# Substitutions in a nanobody against a Pseudomonas DUF3077 domain-containing protein

Target, the DUF3077 domain-containing protein: MKKIVPDPPEDLHAKFQLPPGQSLSTAILEGAVPIEEVLMNVCHFMFIAYTDGYHAQELATDGDLKQLQASSLQHLTVAWGQVDALVGALKQVPASGFYQPG

Starting nanobody binder, numbered sequentially along the chain: QVKLQQSGGGLVQPGGSLRLSCAASESFFSRSSAGWYRQAPGNQRELVATINILGSTKYADSVKGRFTISRDNAKNTVYLQMNNLEPGDTAVYYCNLLNVFRGGGLFQYWGQGTQVTVSS

Folding the sequences together gives this model.
């Protein structure tokens, strides 16, 4: 049976030193990979995607394509800001445990 | 304060070559996307070439095959090698660094501009 969803790129396994066959999600849940490091890596690729997209928008000559690209960058900025906020929050969580909502 | 210092440029005959340089004063250069723009009198500024932090390059169709962008992160410098120049390449060329603040917010740094004139 062919997979419907592609495998993650090989660089994820090398980047996080995952054992063969171990998923990134399992490694995070078991504490082998800190979630903040994964989120920082997401931010890194969001930055690359944003700047590549910005330059693609600047190279485009079709006005409708430019508008679609601008909309995509706007949505990427929103997602990126949320991931960056999560990284900040996780680094400031007290060593004694979880945030207690009021 | 980030400063981009451009060098190169000048007058050249059609078919000639020039190499533009743009040196950044700060070490964050390696974490920035870089590009070259140009603006001829009476025209809008246009992007000519880009190189991202992974070294991947893209070019405007009008210069593809003739121009090459490259970067040297050890020297905080981006280059534009321009070969087989045509009169239509006459413009002021600007280097650009593109970055984003942590937490969002696009910012750009621009060089002072250098004139390239291709005249027979």
């Amino acid at each position: 049976m062919k997979k419907i969803v592609p495998d993650p790129p090989e660089d994820l396994h090398a980047k996080f030193q995952l054992p063969p066959g171990q998923s990134l999600s399992t490694a995070i849940l078991e504490g082998a990979v800190p979630i903040e490091e994964v989120l920082m890596n997401v931010c890194h690729f969001m930055f690359i995607a944003y700047t590549d997209g910005y330059h693609a928008q600047e190279l485009a000559t079709d006005g409708d394509l430019k508008q679609l690209q601008a909309s995509s960058l706007q949505h990427l900025t929103v997602a990126w800001g949320q991931v960056d906020a999560l990284v900040g929050a996780l680094k400031q969580v007290p060593a004694s445990g979880f945030y207690q909502p009021g | 304060q980030v400063k981009l210092q451009q060098s190169g440029g000048g007058l050249v005959q059609p078919g000639g070559s020039l190499r533009l340089s743009c040196a950044a004063s700060e070490s964050f250069f390696s974490r920035s996307s870089a590009g070259w723009y140009r603006q001829a009198p009476g025209n809008q500024r246009e992007l000519v070439a880009t190189i991202n932090i992974l070294g991947s390059t893209k070019y405007a169709d009008s210069v593809k095959g003739r121009f090459t962008i490259s970067r040297d992160n050890a020297k905080n410098t981006v280059y534009l090698q321009m070969n087989n120049l045509e009169p239509g390449d006459t413009a002021v060329y600007y280097c650009n660094l593109l970055n984003v603040f942590r937490g969002g917010g696009l910012f750009q740094y621009w060089g002072q501009g250098t004139q390239v004139t291709v005249s027979s």

Every structure here is a computed model, and every binding outcome is a prediction rather than a measurement.

## 1. Candidate N52G, N96Q, L106G

Q: Do N52G, N96Q and L106G together favour predicted binding or disfavour it?

A: They strongly disfavour it. In the parent (the design being edited), binder Asn52 hydrogen-bonds to target Asp52, binder Leu106 rests against target Tyr50 and Tyr54, and binder Asn96 only grazes target His55. The candidate cannot be placed reliably on the target. The glycines remove contacting side chains and may loosen the loops, but no single substitution can be blamed.

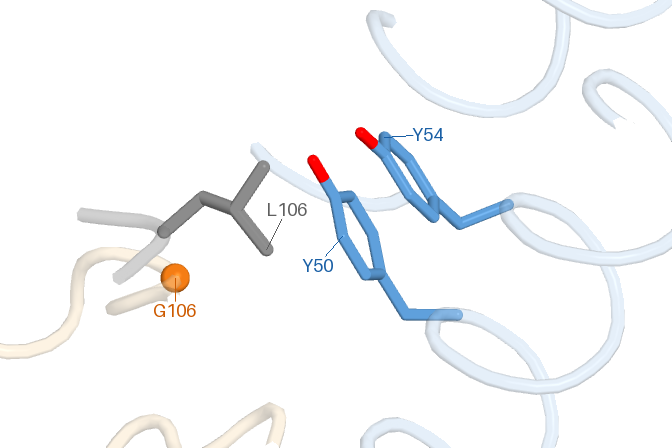
L106G is laid onto the parent's pose beside target Tyr50 and Tyr54, with the old side chain gray, the new residue orange and target residues blue. Only one of the repeated predictions is pictured each time, with dashes for its possible hydrogen bonds; the description keeps to bonds found in a majority of the models.

## 2. Candidate R31M, L54K, V100Y

Q: What consequence do R31M, L54K and V100Y have for predicted binding?

A: Essentially none, so the parent stays. Binder Met31, like the arginine before it, only skims the target, and binder Lys54 keeps leucine's contact with target Ile48. Binder Tyr100 retains target Phe47 and Trp80, trades Tyr50 for Cys43, and hydrogen-bonds to Asp84. Losses elsewhere, including the hydrogen bond from binder Ser33 to target His55, may offset the gains.

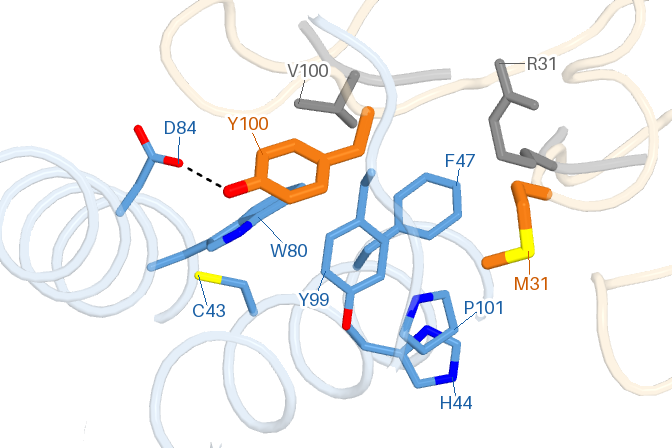
V100Y and R31M are shown with target residues including Cys43, His44, Phe47, Trp80 and Asp84.

## 3. Candidate L98W

Q: Is the L98W candidate predicted to be the better binder here?

A: No, it is predicted to be far worse. Binder Leu98, in CDR3, fits against Thr51, Tyr54 and His55 on a target helix. With tryptophan, no dependable binding arrangement emerges, which suggests that this spot cannot accommodate a large, rigid ring.

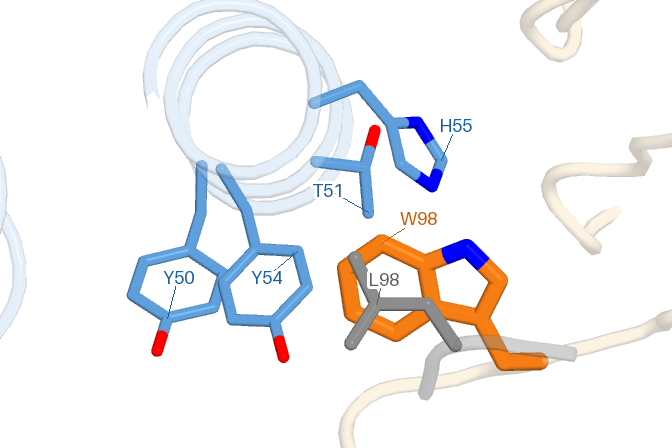
L98W is shown with target Tyr50, Thr51, Tyr54 and His55.

## 4. Candidate K58L, G103P, G105E

Q: Assume K58L, G103P and G105E are introduced. Is binding predicted to drop?

A: No, it is predicted to rise, and this candidate becomes the parent. Binder Lys58 hardly reaches target Leu59, whereas Leu58 lies against target His55 and Leu59. Binder Pro103 gives up glycine's backbone hydrogen bond to target Asp84 and instead nestles against target Trp80, Gly81 and Asp84. Binder position 105 makes no lasting contact before or after.

The binder also shifts, bringing its Phe28 against target Phe98 while its Ser33 loses its hold on target Thr51 and His55. Added nonpolar contact and a stiffer CDR3 may explain the gain, but the credit belongs to the group.

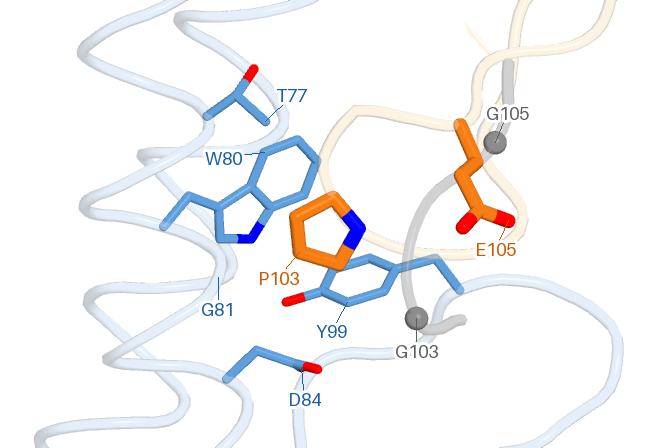
G103P and G105E are shown near target Trp80, Gly81 and Asp84, with the old binder laid onto the new pose.

## 5. Candidate S33R

Q: After S33R, how well is this binder expected to bind?

A: Probably better than before, and S33R is carried into the parent. Binder Ser33, in CDR1, only brushes target Thr51 and His55. Arginine lies along both, hydrogen-bonds to the side chain and backbone of Thr51, and forms a salt bridge with target Asp52. Its length and positive charge appear well suited to this polar patch. Binder Tyr37 and Thr50 also gain hydrogen bonds to target His55, while contacts with target Phe98 and Tyr99 disappear.

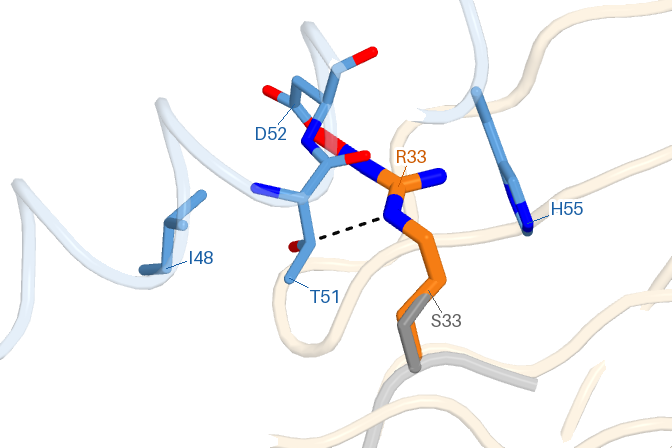
S33R is shown with target Ile48, Thr51, Asp52 and His55.

## 6. Candidate L58W

Q: Can you tell whether L58W improves or worsens predicted binding?

A: It worsens it greatly. Binder Leu58 sits against target Ala56 and Leu59, a small nonpolar patch. The candidate has no trustworthy modelled position, perhaps because tryptophan is too broad to fit there.

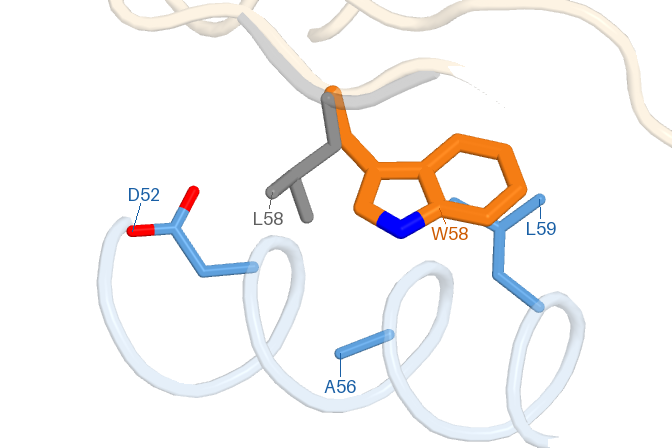
L58W is laid onto the parent's pose beside target Asp52, Ala56 and Leu59.

## 7. Candidate R33Y

Q: Does R33Y favour modelled binding or disfavour it?

A: It heavily disfavours it, and the complex no longer takes a reliable shape. Tyrosine can hydrogen-bond, but it cannot replace the salt bridge from binder Arg33 to target Asp52. Since the small, uncharged serine is tolerated here, the ring's bulk probably matters too.

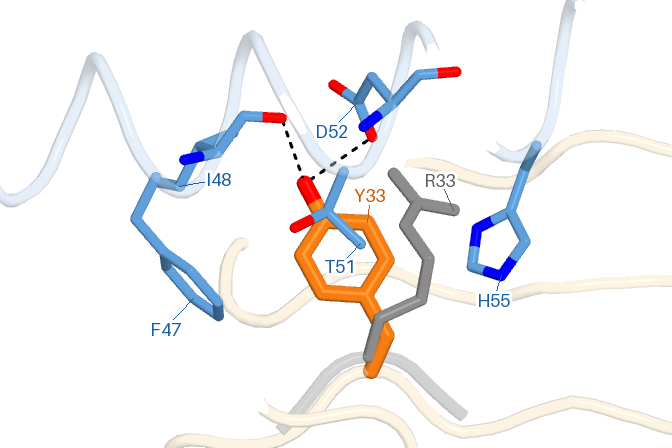
R33Y is shown with target Phe47, Ile48, Thr51, Asp52 and His55.

## 8. Candidate I53L, L54D, L106W

Q: What consequence do I53L, L54D and L106W have for binding?

A: Predicted binding becomes much weaker. In the parent, binder Ile53 covers target Phe47 and Ile48, binder Leu54 also meets Ile48, and binder Leu106 meets target Tyr50 and Tyr54. The candidate's placement is too uncertain to show new contacts. A charge beside nonpolar Ile48 could be costly, as could either change of shape.

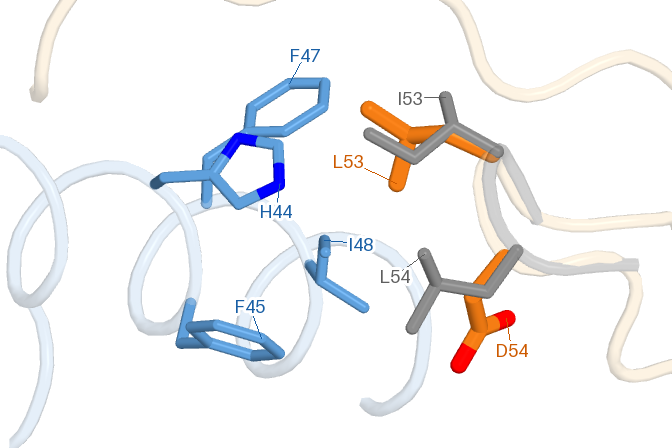
I53L and L54D are laid onto the parent's pose beside target His44, Phe45, Phe47 and Ile48.

## 9. Candidate T50Y, I53V, L98I

Q: Is the candidate with T50Y, I53V and L98I predicted to be the better binder?

A: No, it is predicted to be much worse. Binder Tyr50 trades threonine's hydrogen bond to target His55 for bonds to target Thr51 and Asp52. The binder shifts, and its Arg33 loses its hydrogen bonds to Thr51. Binder Val53 keeps target Ile48 but loses Phe47, while binder Ile98 leaves target Thr51, Tyr54 and His55 for Phe47. The new bonds apparently fail to repay the contacts lost.

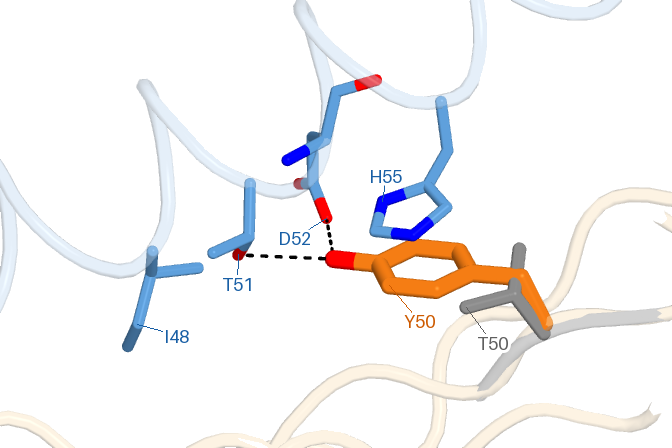
T50Y is shown with target Ile48, Thr51, Asp52 and His55, with the old binder laid onto the new pose.

## 10. Candidate I53L, L98R, V100I

Q: Assume I53L, L98R and V100I are introduced. Is binding predicted to drop?

A: Yes, it is predicted to drop sharply, and no convincing complex results. In the parent, binder Ile53 and Val100 both touch target Phe47, and binder Leu98 meets target Thr51, Tyr54 and His55. Burying a long, charged arginine in leucine's place is a plausible cause, though the other substitutions may contribute.

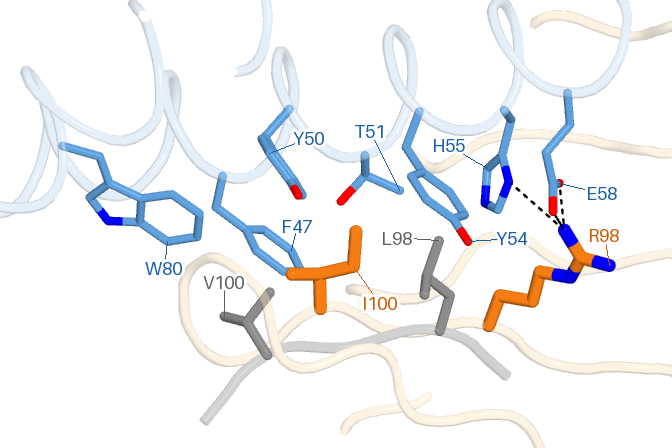
L98R and V100I are shown with target residues including Phe47, Thr51, Tyr54, His55 and Trp80.

## 11. Candidate R33F

Q: After R33F, how well is this binder expected to bind?

A: Probably far less well than before. Phenylalanine can supply neither binder Arg33's hydrogen bonds to target Thr51 nor its salt bridge to target Asp52. As with tyrosine, the binder's position becomes uncertain, reinforcing the inference that aromatic rings suit this site poorly.

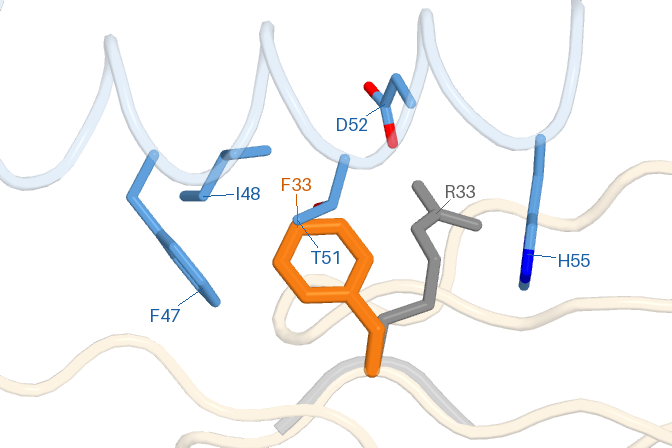
R33F is laid onto the parent's pose beside target Phe47, Ile48, Thr51, Asp52 and His55.

## 12. Candidate N99L

Q: Can you tell whether N99L improves or worsens predicted binding?

A: It worsens it, though less severely than R33F does. Binder Asn99 rests on target Phe47, whereas leucine makes only glancing contact. A hydrogen bond gained between binder Gln108 and target Tyr54 seems not to compensate. A greasier side chain does not necessarily fit an aromatic neighbour better.

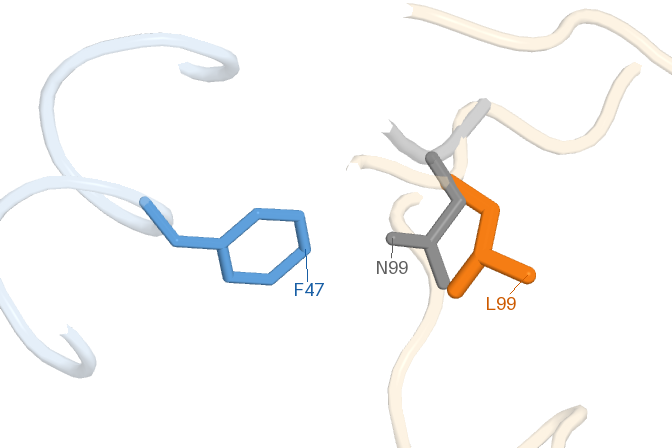
N99L is shown with target Phe47.

## 13. Candidate Y59D

Q: Does Y59D favour predicted binding or disfavour it?

A: Neither, it seems, and the parent is retained. Binder residue 59 only grazes target Leu59, whether it is tyrosine or aspartate, which probably explains the tolerance. A new contact between binder Arg31 and target Gln100 brings no evident benefit.

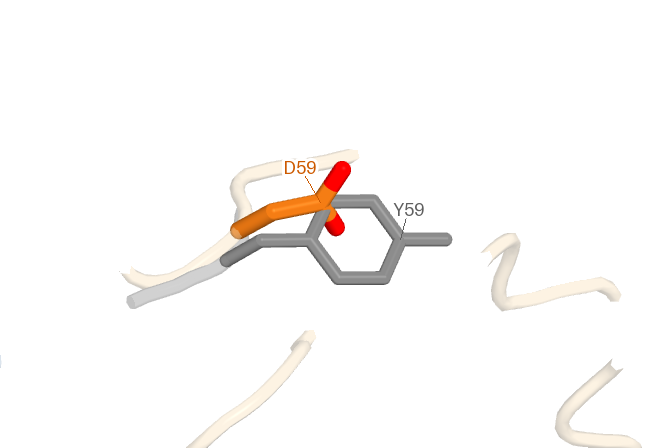
Y59D is shown with no target residue close enough to draw.

## 14. Candidate I53F

Q: What consequence does I53F have for binding?

A: Predicted binding becomes far weaker. Binder Ile53 fits against target Phe47 and Ile48, but phenylalanine merely skims target His44 and Ile48. Binder Arg33 also loses a hydrogen bond to target Thr51. Both side chains at position 53 are nonpolar, so size and shape are the likely issue.

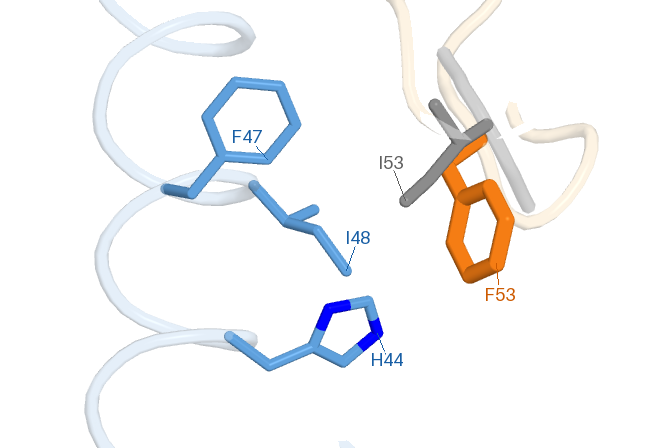
I53F is shown with target His44, Phe47 and Ile48.

## 15. Candidate I53L, G104S, L106F

Q: Is the candidate with I53L, G104S and L106F predicted to be the better binder?

A: No, it is predicted to be far worse. Binder Leu53 keeps target Ile48 but loses Phe47, and binder residue 104 stays in marginal contact. Binder Phe106 keeps target Tyr50 but exchanges Tyr54 for Phe47 and Trp80. Binder Tyr37 also loses its hold on target Glu58. The altered shapes may disturb the wider interface, although their effects cannot be separated.

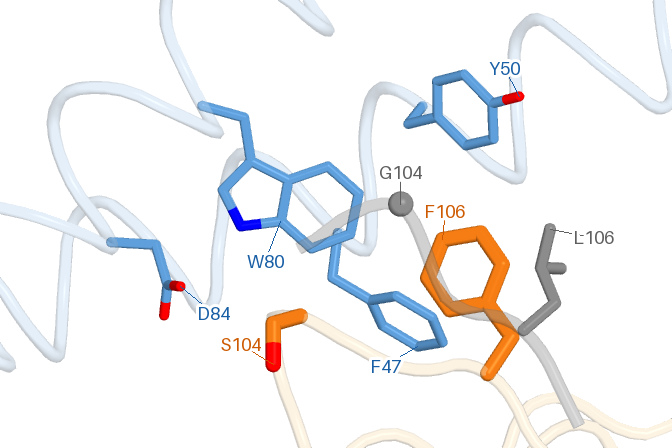
L106F and G104S are shown with target Phe47, Tyr50, Trp80 and Asp84, with the old binder laid onto the new pose.

## 16. Candidate L106P

Q: Assume L106P is introduced. Is binding predicted to drop?

A: Yes, it is predicted to drop steeply, leaving no well-defined complex. Binder Leu106 spans target Tyr50 and Tyr54. Proline has less reach and restricts the backbone, so it may both forfeit these contacts and distort CDR3.

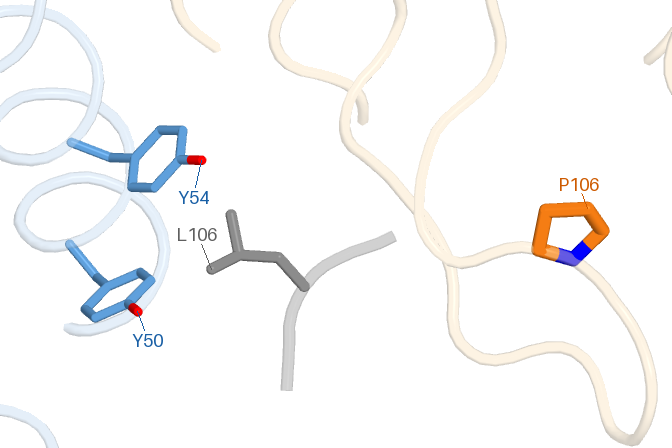
L106P is laid onto the parent's pose beside target Tyr50 and Tyr54.

## What this target wants from a binder

The best design overall is candidate 5, which carries S33R, K58L, G103P and G105E. It is predicted to bind far better than the starting nanobody, with moderate confidence in its modelled interface.

Final sequence: QVKLQQSGGGLVQPGGSLRLSCAASESFFSRSRAGWYRQAPGNQRELVATINILGSTLYADSVKGRFTISRDNAKNTVYLQMNNLEPGDTAVYYCNLLNVFRPGELFQYWGQGTQVTVSS

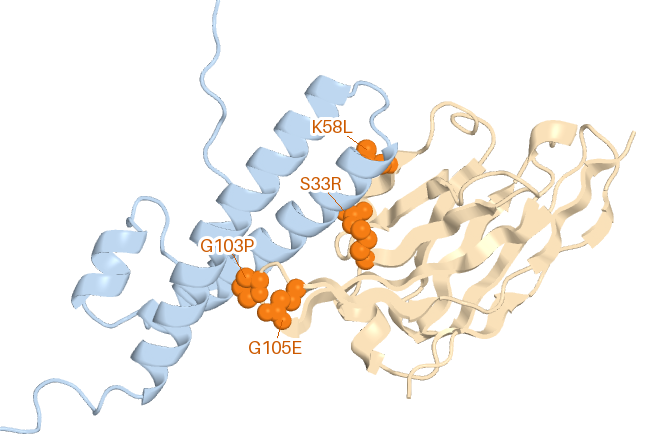
The whole final complex is shown with the target pale blue, the binder pale orange and the side chains that differ from the start as orange spheres.

The predictions favour a polar core with well-fitted nonpolar contacts around it. At the core, they prefer arginine at binder position 33 to engage target Thr51 and Asp52. Binder Tyr37, Thr50 and Asn52 add hydrogen bonds across target Asp52, His55 and Glu58.

Around this, they favour medium-sized aliphatic side chains: binder Ile53 against target Phe47 and Ile48, binder Leu58 against target Ala56 and Leu59, binder Leu98 against target Thr51, Tyr54 and His55, and binder Leu106 against target Tyr50 and Tyr54. Asparagine is preferred to leucine at binder position 99. Binder Pro103 appears to suit the surface around target Trp80, though it is tested only in combination. Binder position 59 tolerates aspartate, and positions 31, 54 and 100 tolerate the one joint change tested in candidate 2.

The predictions disfavour aromatic replacements at binder positions 33, 53, 58 and 98, and proline at 106. Every candidate that alters binder Ile53, Leu98 or Leu106 fares far worse, often with other substitutions present, so the predictions favour keeping all three.